The binder covers a broad surface of a Spirochaetales CheC, a putative inhibitor of MCP methylation. Part of that surface is helical, mixing polar and hydrophobic side chains, and the rest is a run of strands and loops with exposed backbone and an acidic patch.

Target sequence: MQAKIINPFLAAAIALFKDTFGLEAVAGEIYAVQDQINHRWEISGVLGITGDHHGVVALRLPRVLADKMLHKSGVHTRDEHERQEMVNNMVGELTNIIAGNAANQFEDADIDISPPVVVLGAHHEIHWPRIAPVIGIPFRTPAGPFEVDVCLQ

Starting design, an 89-residue minibinder: MSLEIRLSDDGKPKFSVSPRYYFPGSLEKALKELRVKYGEPTVESRDGNNYVVRVPFESSRGNKYILRLRVTVDDDGDIDVNSLDLEPA

In silico complex, binder last:
Amino acid sequence: MQAKIINPFLAAAIALFKDTFGLEAVAGEIYAVQDQINHRWEISGVLGITGDHHGVVALRLPRVLADKMLHKSGVHTRDEHERQEMVNNMVGELTNIIAGNAANQFEDADIDISPPVVVLGAHHEIHWPRIAPVIGIPFRTPAGPFEVDVCLQ
Amino acid sequence: MSLEIRLSDDGKPKFSVSPRYYFPGSLEKALKELRVKYGEPTVESRDGNNYVVRVPFESSRGNKYILRLRVTVDDDGDIDVNSLDLEPA
């Protein structure tokens, strides 16, 4: 996968975390995502991209980071059920923002973005289309790690 | 807004578009620029724990699509995304 495709997602994630949450996100080494990797992702936002580029993008994070981000956004909740609903909604919207801002960086390209799907579970899996390598962009923040996975051509 | 998958008390999943929540601060400001319109999700088919869900939507550019989502919802409530396909409507 070419740097022209990856860098927009990297930049969008960094900007979102800084501008919205005051969190400095530092990118680690990008890698090809493989089966059997121990993962710490308890929640993922997953969406499709179509048009001049097509594929699937995911924002993946541990629940503890999502909870801290919700708190930093100023949301107060009455119980665990409400907190889970707000976390799920937030993760879906963050996925939209990252993908949308990344798509705006593709000059002279018409791109449409699907609704995100938010998936949960300590063992949830994403099966990627066989159209391109799946590239993981890992990040660290003071509040915890997250990753953006990109499978686009 | 997002497609929400929730496990009901009888173990069957429910598929819905999450309601619009309002967030304070800069997150709410960013959300005001999203203009994707979602239709009602429907379960197109089921085979055991495997579901095919159809979600019509209109992109911010006004193009109409069907999102076809294939998921497995296991007994523990973990959700595997098997495919996510976009088709022109």

Each round is compared with the working design, the best one so far. All structures and outcomes here are computed predictions, and none has been checked at the bench.

## Round 1: P19L+N82T

The backbone of binder loop residue P19 hydrogen bonds to target N89, while N82 in strand 7 grazes target H127. The predicted verdict on this variant is strongly detrimental.

T82 settles against H127, but L19 has no lasting contact, and nearby binder F23 and P24 lose contacts with target M86, G74 and V75. The rigid proline may have held this region in shape, though neither change is tested alone.

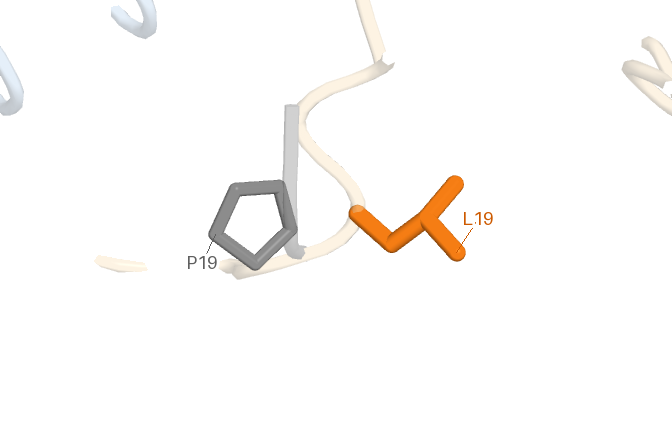
P19L, with no target residue near enough to draw; close-ups show old side chains in gray, new ones in orange and target residues in blue. Only one of the repeated predictions is pictured each time, with dashes for its possible hydrogen bonds; the text goes by what most predictions agree on, which may be fewer bonds.

## Round 2: R61I+N82A+L86A

Binder loop residue R61 forms salt bridges with target D110 and D112. In strand 7, N82 brushes target H127, and L86 lies across target G48, I49, T50 and S114. As modeled, the combination appears to impair binding severely.

The salt bridges vanish, A82 remains marginal, and A86 reaches only T50. Lost charge pairing and lost hydrophobic coverage could both contribute.

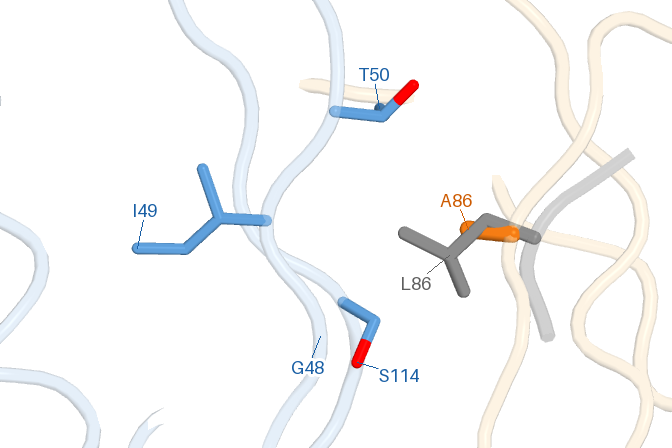
L86A with target G48, I49, T50 and S114.

## Round 3: L31Q+I79L

L31 in binder helix 1 rests on target E93 and I97, and I79 in strand 7 touches target V119. The expected hold on the target is neither tighter nor looser.

Q31 hydrogen bonds to E93 but leaves I97, and L79 exchanges V119 for backbone pairing with target E125. Polar gains may offset the lost packing.

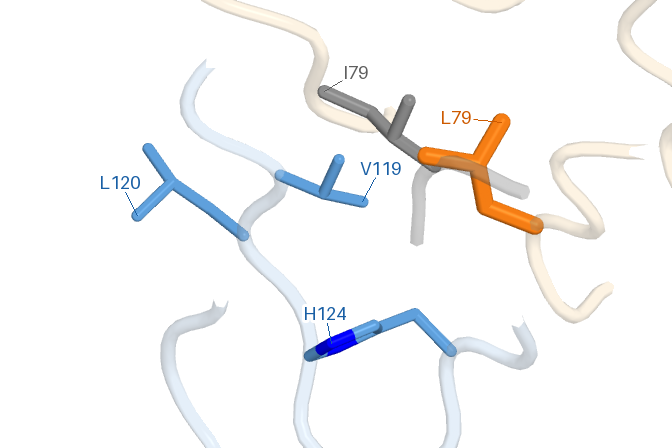
I79L with target V119, L120 and H124.

## Round 4: L31T

Binder L31, against target E93 and I97, now changes alone. The computed verdict is inconsequential.

The shorter threonine hardly reaches either residue, suggesting that the leucine's packing adds little. The starting sequence remains the working design.

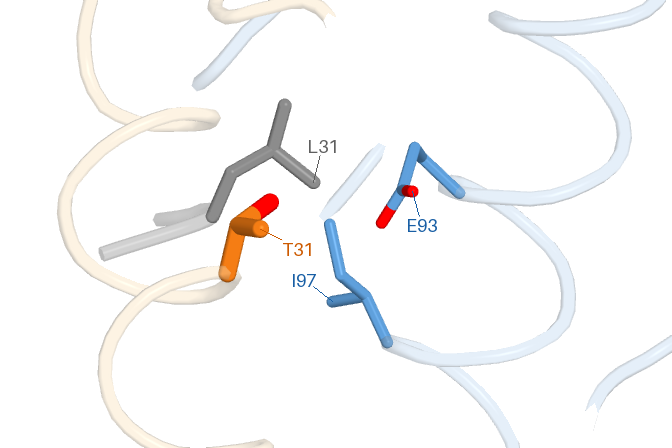
L31T with target E93 and I97.

## Round 5: F23Y+L34Y+D78N

F23 in binder strand 3 contacts target V75, M86 and M90. L34 in helix 1 touches target N96, and D78 in strand 7 meets target G121 and H123. The modeled trio appears to enhance binding, and all three changes are carried forward.

Y23 sits among target L70, M86 and M90, hydrogen bonding to N89 and both methionine backbones. Y34 covers target I97, G100 and N101, with hydrogen bonds to N96, N101 and N104. N78 only skims H123. Tyrosine plausibly suits these mixed helical surfaces by combining a ring with a hydroxyl, but the credit cannot be divided.

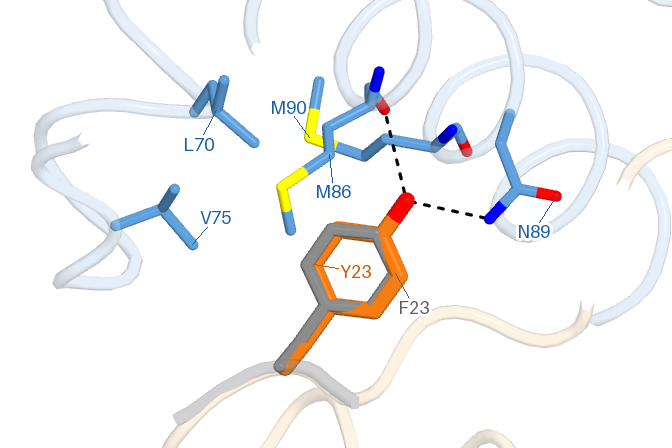
F23Y with target L70, V75, M86, N89 and M90.

## Round 6: P24M+F57M

Binder loop residue P24 leans on target G74 and V75, and F57 in strand 5 covers target S114 and P115. The predicted hold becomes looser.

Both methionines keep those partners, so the local contacts don't explain it. Flexible chains may fit less firmly than rings, and elsewhere binder L3 loses its backbone bond to target V118.

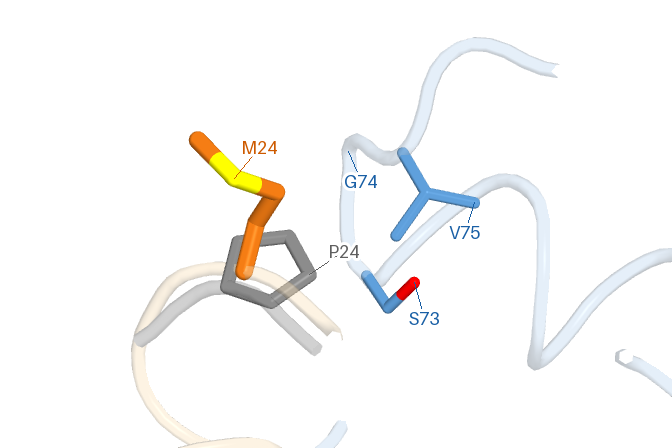
P24M with target S73, G74 and V75.

## Round 7: I79M

Binder I79 touches target V119 and by now pairs with the backbone of target E125. The change is predicted to be inconsequential.

M79 keeps V119, adds target L120 and moves its backbone pairing there, apparently an even trade. Isoleucine stays.

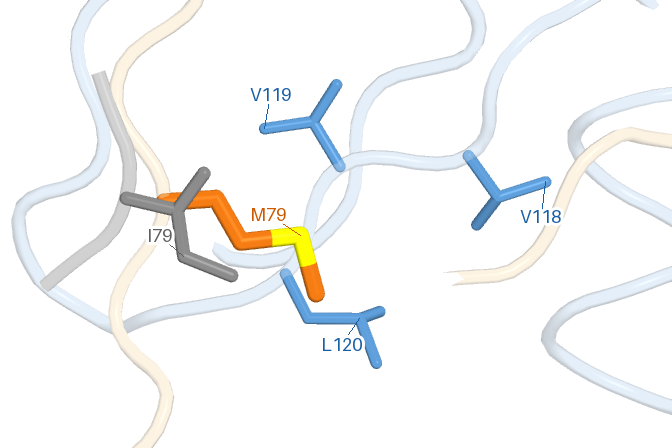
I79M with target V118, V119 and L120.

## Round 8: L67T

L67 in binder strand 6 makes only glancing contact with target V117. In the model, threonine appears to enhance binding, and it joins the working design.

T67 just brushes target S114, and a few hydrogen bonds disappear elsewhere. The gain belongs to this change, but the contacts don't account for it.

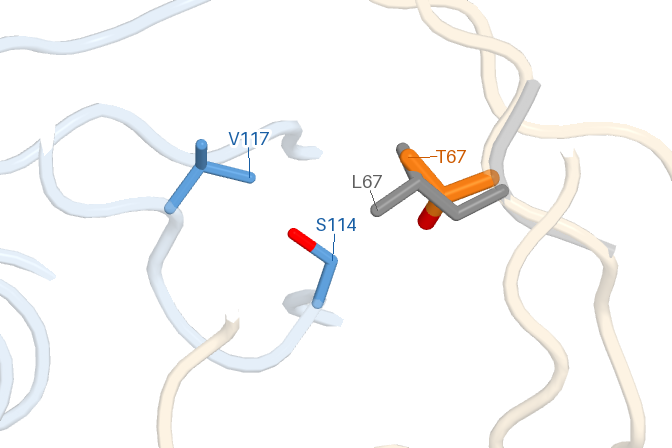
L67T with target S114 and V117.

## Round 9: Y21F

Y21 in binder strand 3 lies against target E85, M86 and N89. The computed hold is about as tight as before, so tyrosine stays.

F21 keeps the same neighbors, which suggests that the ring does the work and the hydroxyl is dispensable.

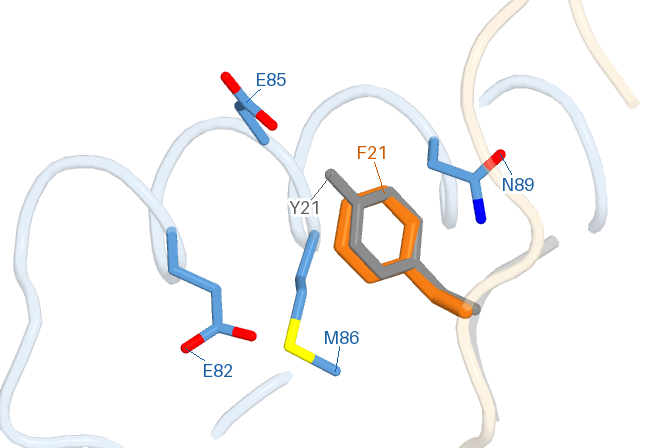
Y21F with target E82, E85, M86 and N89.

## Round 10: L3F+Y21D+N78Y

L3 in binder strand 1 pairs with the backbone of target P116 and V118 and touches V117. Binder Y21 covers target E85, M86 and N89, while binder N78 now rests on target H123. The predicted verdict is heavily detrimental.

F3 preserves its contacts and Y78 grazes target A122 and H123, but D21 disengages, and binder Y23 loses target L70 and N89. Replacing a ring with a negative charge near E85 is the likeliest culprit, though it isn't isolated.

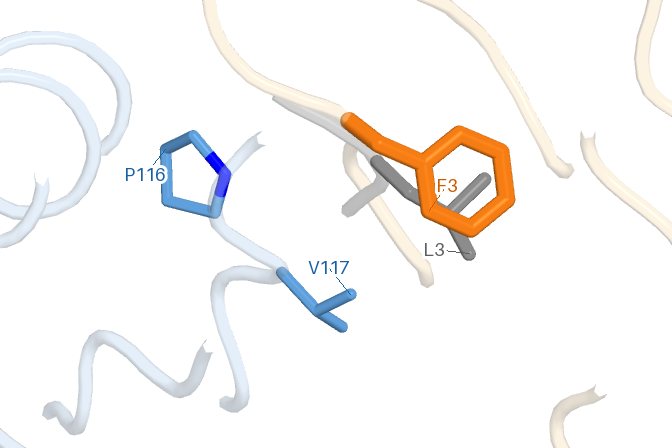
L3F with target P116 and V117.

## Round 11: Y38V

Binder loop residue Y38 touches target P115 and V117 and hydrogen bonds to the P115 backbone. Modeling valine here appears to leave binding unaffected, and it is not adopted.

V38 retains only the packing against P115, so a modest hydrophobic side chain may be enough.

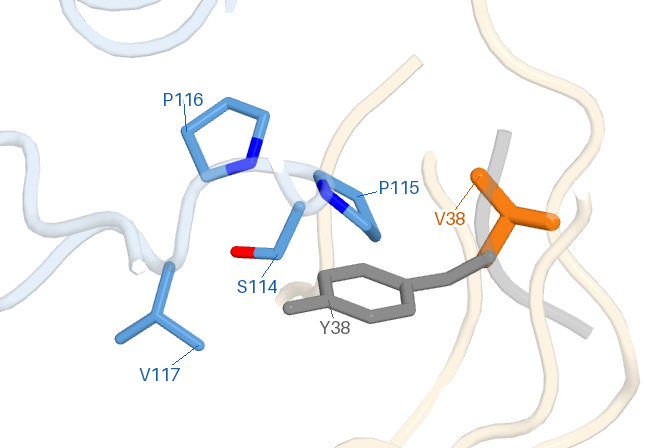
Y38V with target S114, P115, P116 and V117.

## Round 12: F57L+Y65R

Binder F57 covers target S114 and P115. Y65 in strand 6 lies on target T50 and D112 and hydrogen bonds to the latter. The expected hold is far looser.

L57 keeps only P115. R65 forms a salt bridge with D112 but leaves T50, while binder R61 loses its own bridge to D112. The pair seems to sacrifice aromatic packing merely to exchange one charge partner for another.

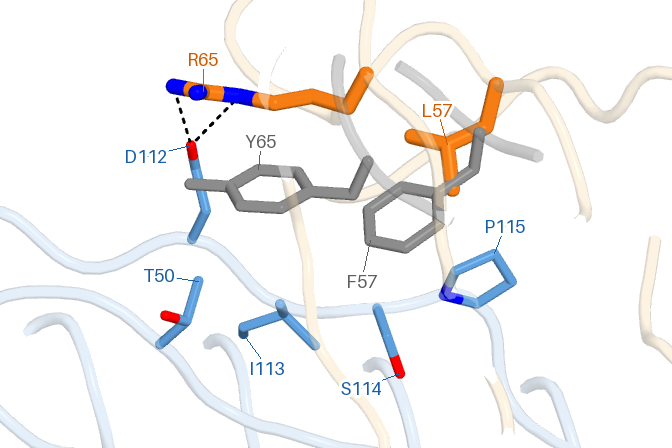
F57L+Y65R with target T50, D112, I113, S114 and P115.

## Round 13: E4A+L31Q+L69S

E4 in binder strand 1 skims target E85, N88, N89 and V118. Binder L31 contacts target E93 and I97, and L69 in strand 6 touches target V117. The computed verdict is detrimental.

Q31 keeps E93, but A4 and S69 have no steady partners, and binder L3 and I5 lose backbone bonds to V118. Since L31Q is tolerated in round 3, uncovering V117 and loosening strand 1 look more likely to be responsible.

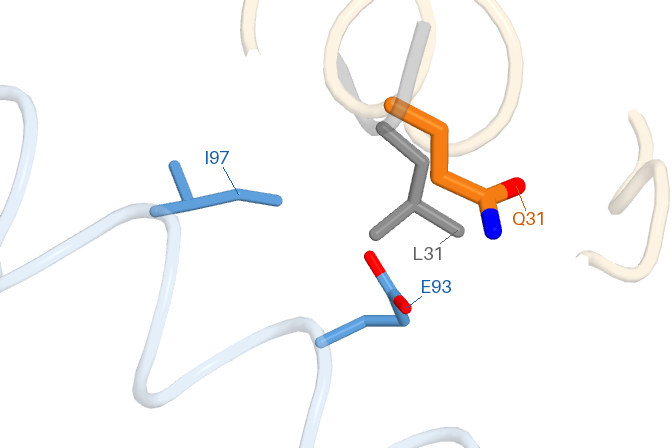
L31Q with target E93 and I97.

## Round 14: E4I+L31T

Binder E4 again starts loosely placed beside target E85, N88, N89 and V118, with binder L31 on target E93 and I97. The modeled pair appears to strengthen binding, and both changes enter the working design.

I4 nestles against target V118 and L120, while T31 touches E93. L31T alone is neutral in an earlier background, which points toward E4I. Isoleucine suits a strand, adds hydrophobic contact and removes a negative charge near E85.

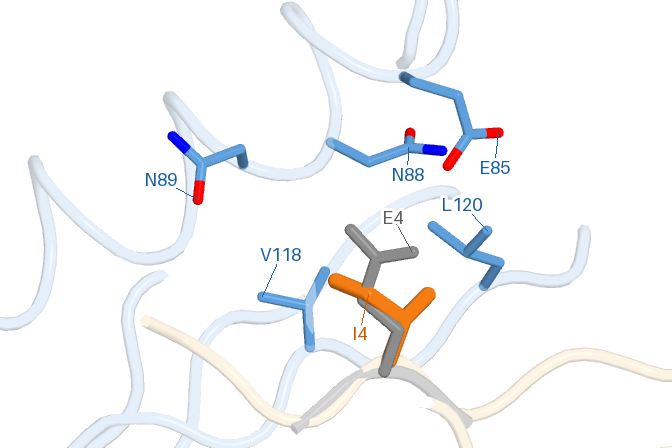
E4I with target E85, N88, N89, V118 and L120.

## Round 15: Y23F+F57T

Binder Y23 contacts target L70, M86 and M90 and hydrogen bonds to M86, N89 and M90. Binder F57 rests on target S114 and P115. The predicted hold loosens.

F23 keeps the packing without the hydrogen bonds, and T57 reaches only P115. Either the missing hydroxyl or the missing ring could be the cause.

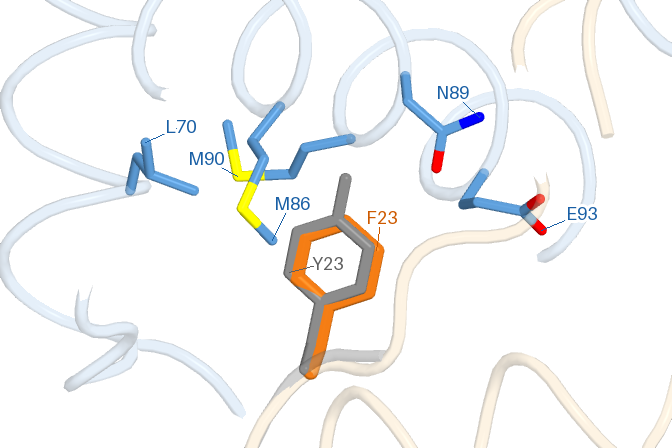
Y23F with target L70, M86, N89, M90 and E93.

## Round 16: Y38M+R61K+N78Y

Binder Y38 contacts target P115 and V117, and binder N78 touches target H123. Binder R61 forms salt bridges with target D110 and D112 and hydrogen bonds to the I111 backbone. The predicted verdict is inconsequential, so the working design stands.

M38 keeps P115, Y78 keeps H123, and K61 retains the bonds to D110 and I111. Preserving the positive charge may be sufficient here.

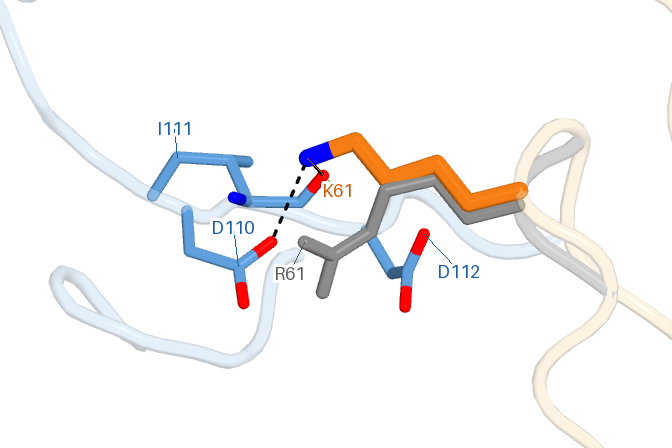
R61K with target D110, I111 and D112.

## What this target wants

The best design comes from round 14 and carries E4I+F23Y+L31T+L34Y+L67T+D78N. It is predicted to bind far better than the start, with a confidently modeled interface.

Final sequence: MSLIIRLSDDGKPKFSVSPRYYYPGSLEKATKEYRVKYGEPTVESRDGNNYVVRVPFESSRGNKYITRLRVTVDDDGNIDVNSLDLEPA

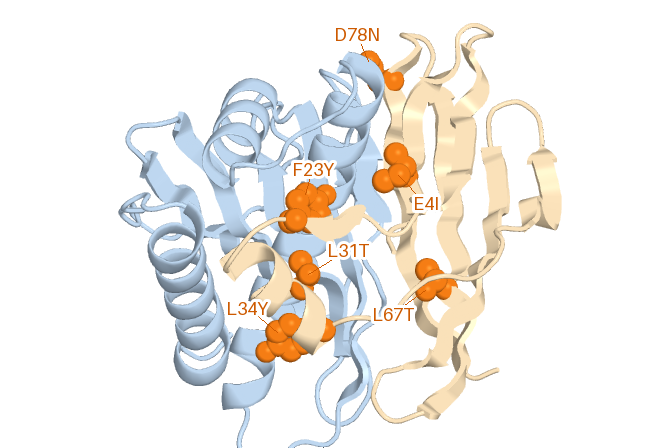
The final complex, with the target in pale blue, the binder in pale orange and side chains that differ from the start as orange spheres.

Along the target's strands, the predictions favor backbone pairing supported by hydrophobic side chains. Binder L3 and I5 pair with the stretch from target P116 to L120, and binder I79 and V81 with target E125 and H127. Binder I4 covers target V118 and L120, binder L69 covers target V117, and binder L86 spans target G48 to T50.

On the helices, they favor an aromatic ring at binder position 21 and tyrosines at 23 and 34, though those two arrive together. Around target D110 to P115, they favor a positive charge at binder position 61 and rings at 57 and 65. Threonine is preferred to leucine at 67 for reasons that remain unclear, while positions 31, 38, 78 and 79 appear fairly tolerant.

The warnings all come from combined changes, so each is provisional. The predictions disfavor replacing the binder's prolines at 19 and 24, putting an acid at 21, removing the charge at 61, giving up the rings at 57 and 65, or shrinking the leucines at 69 and 86.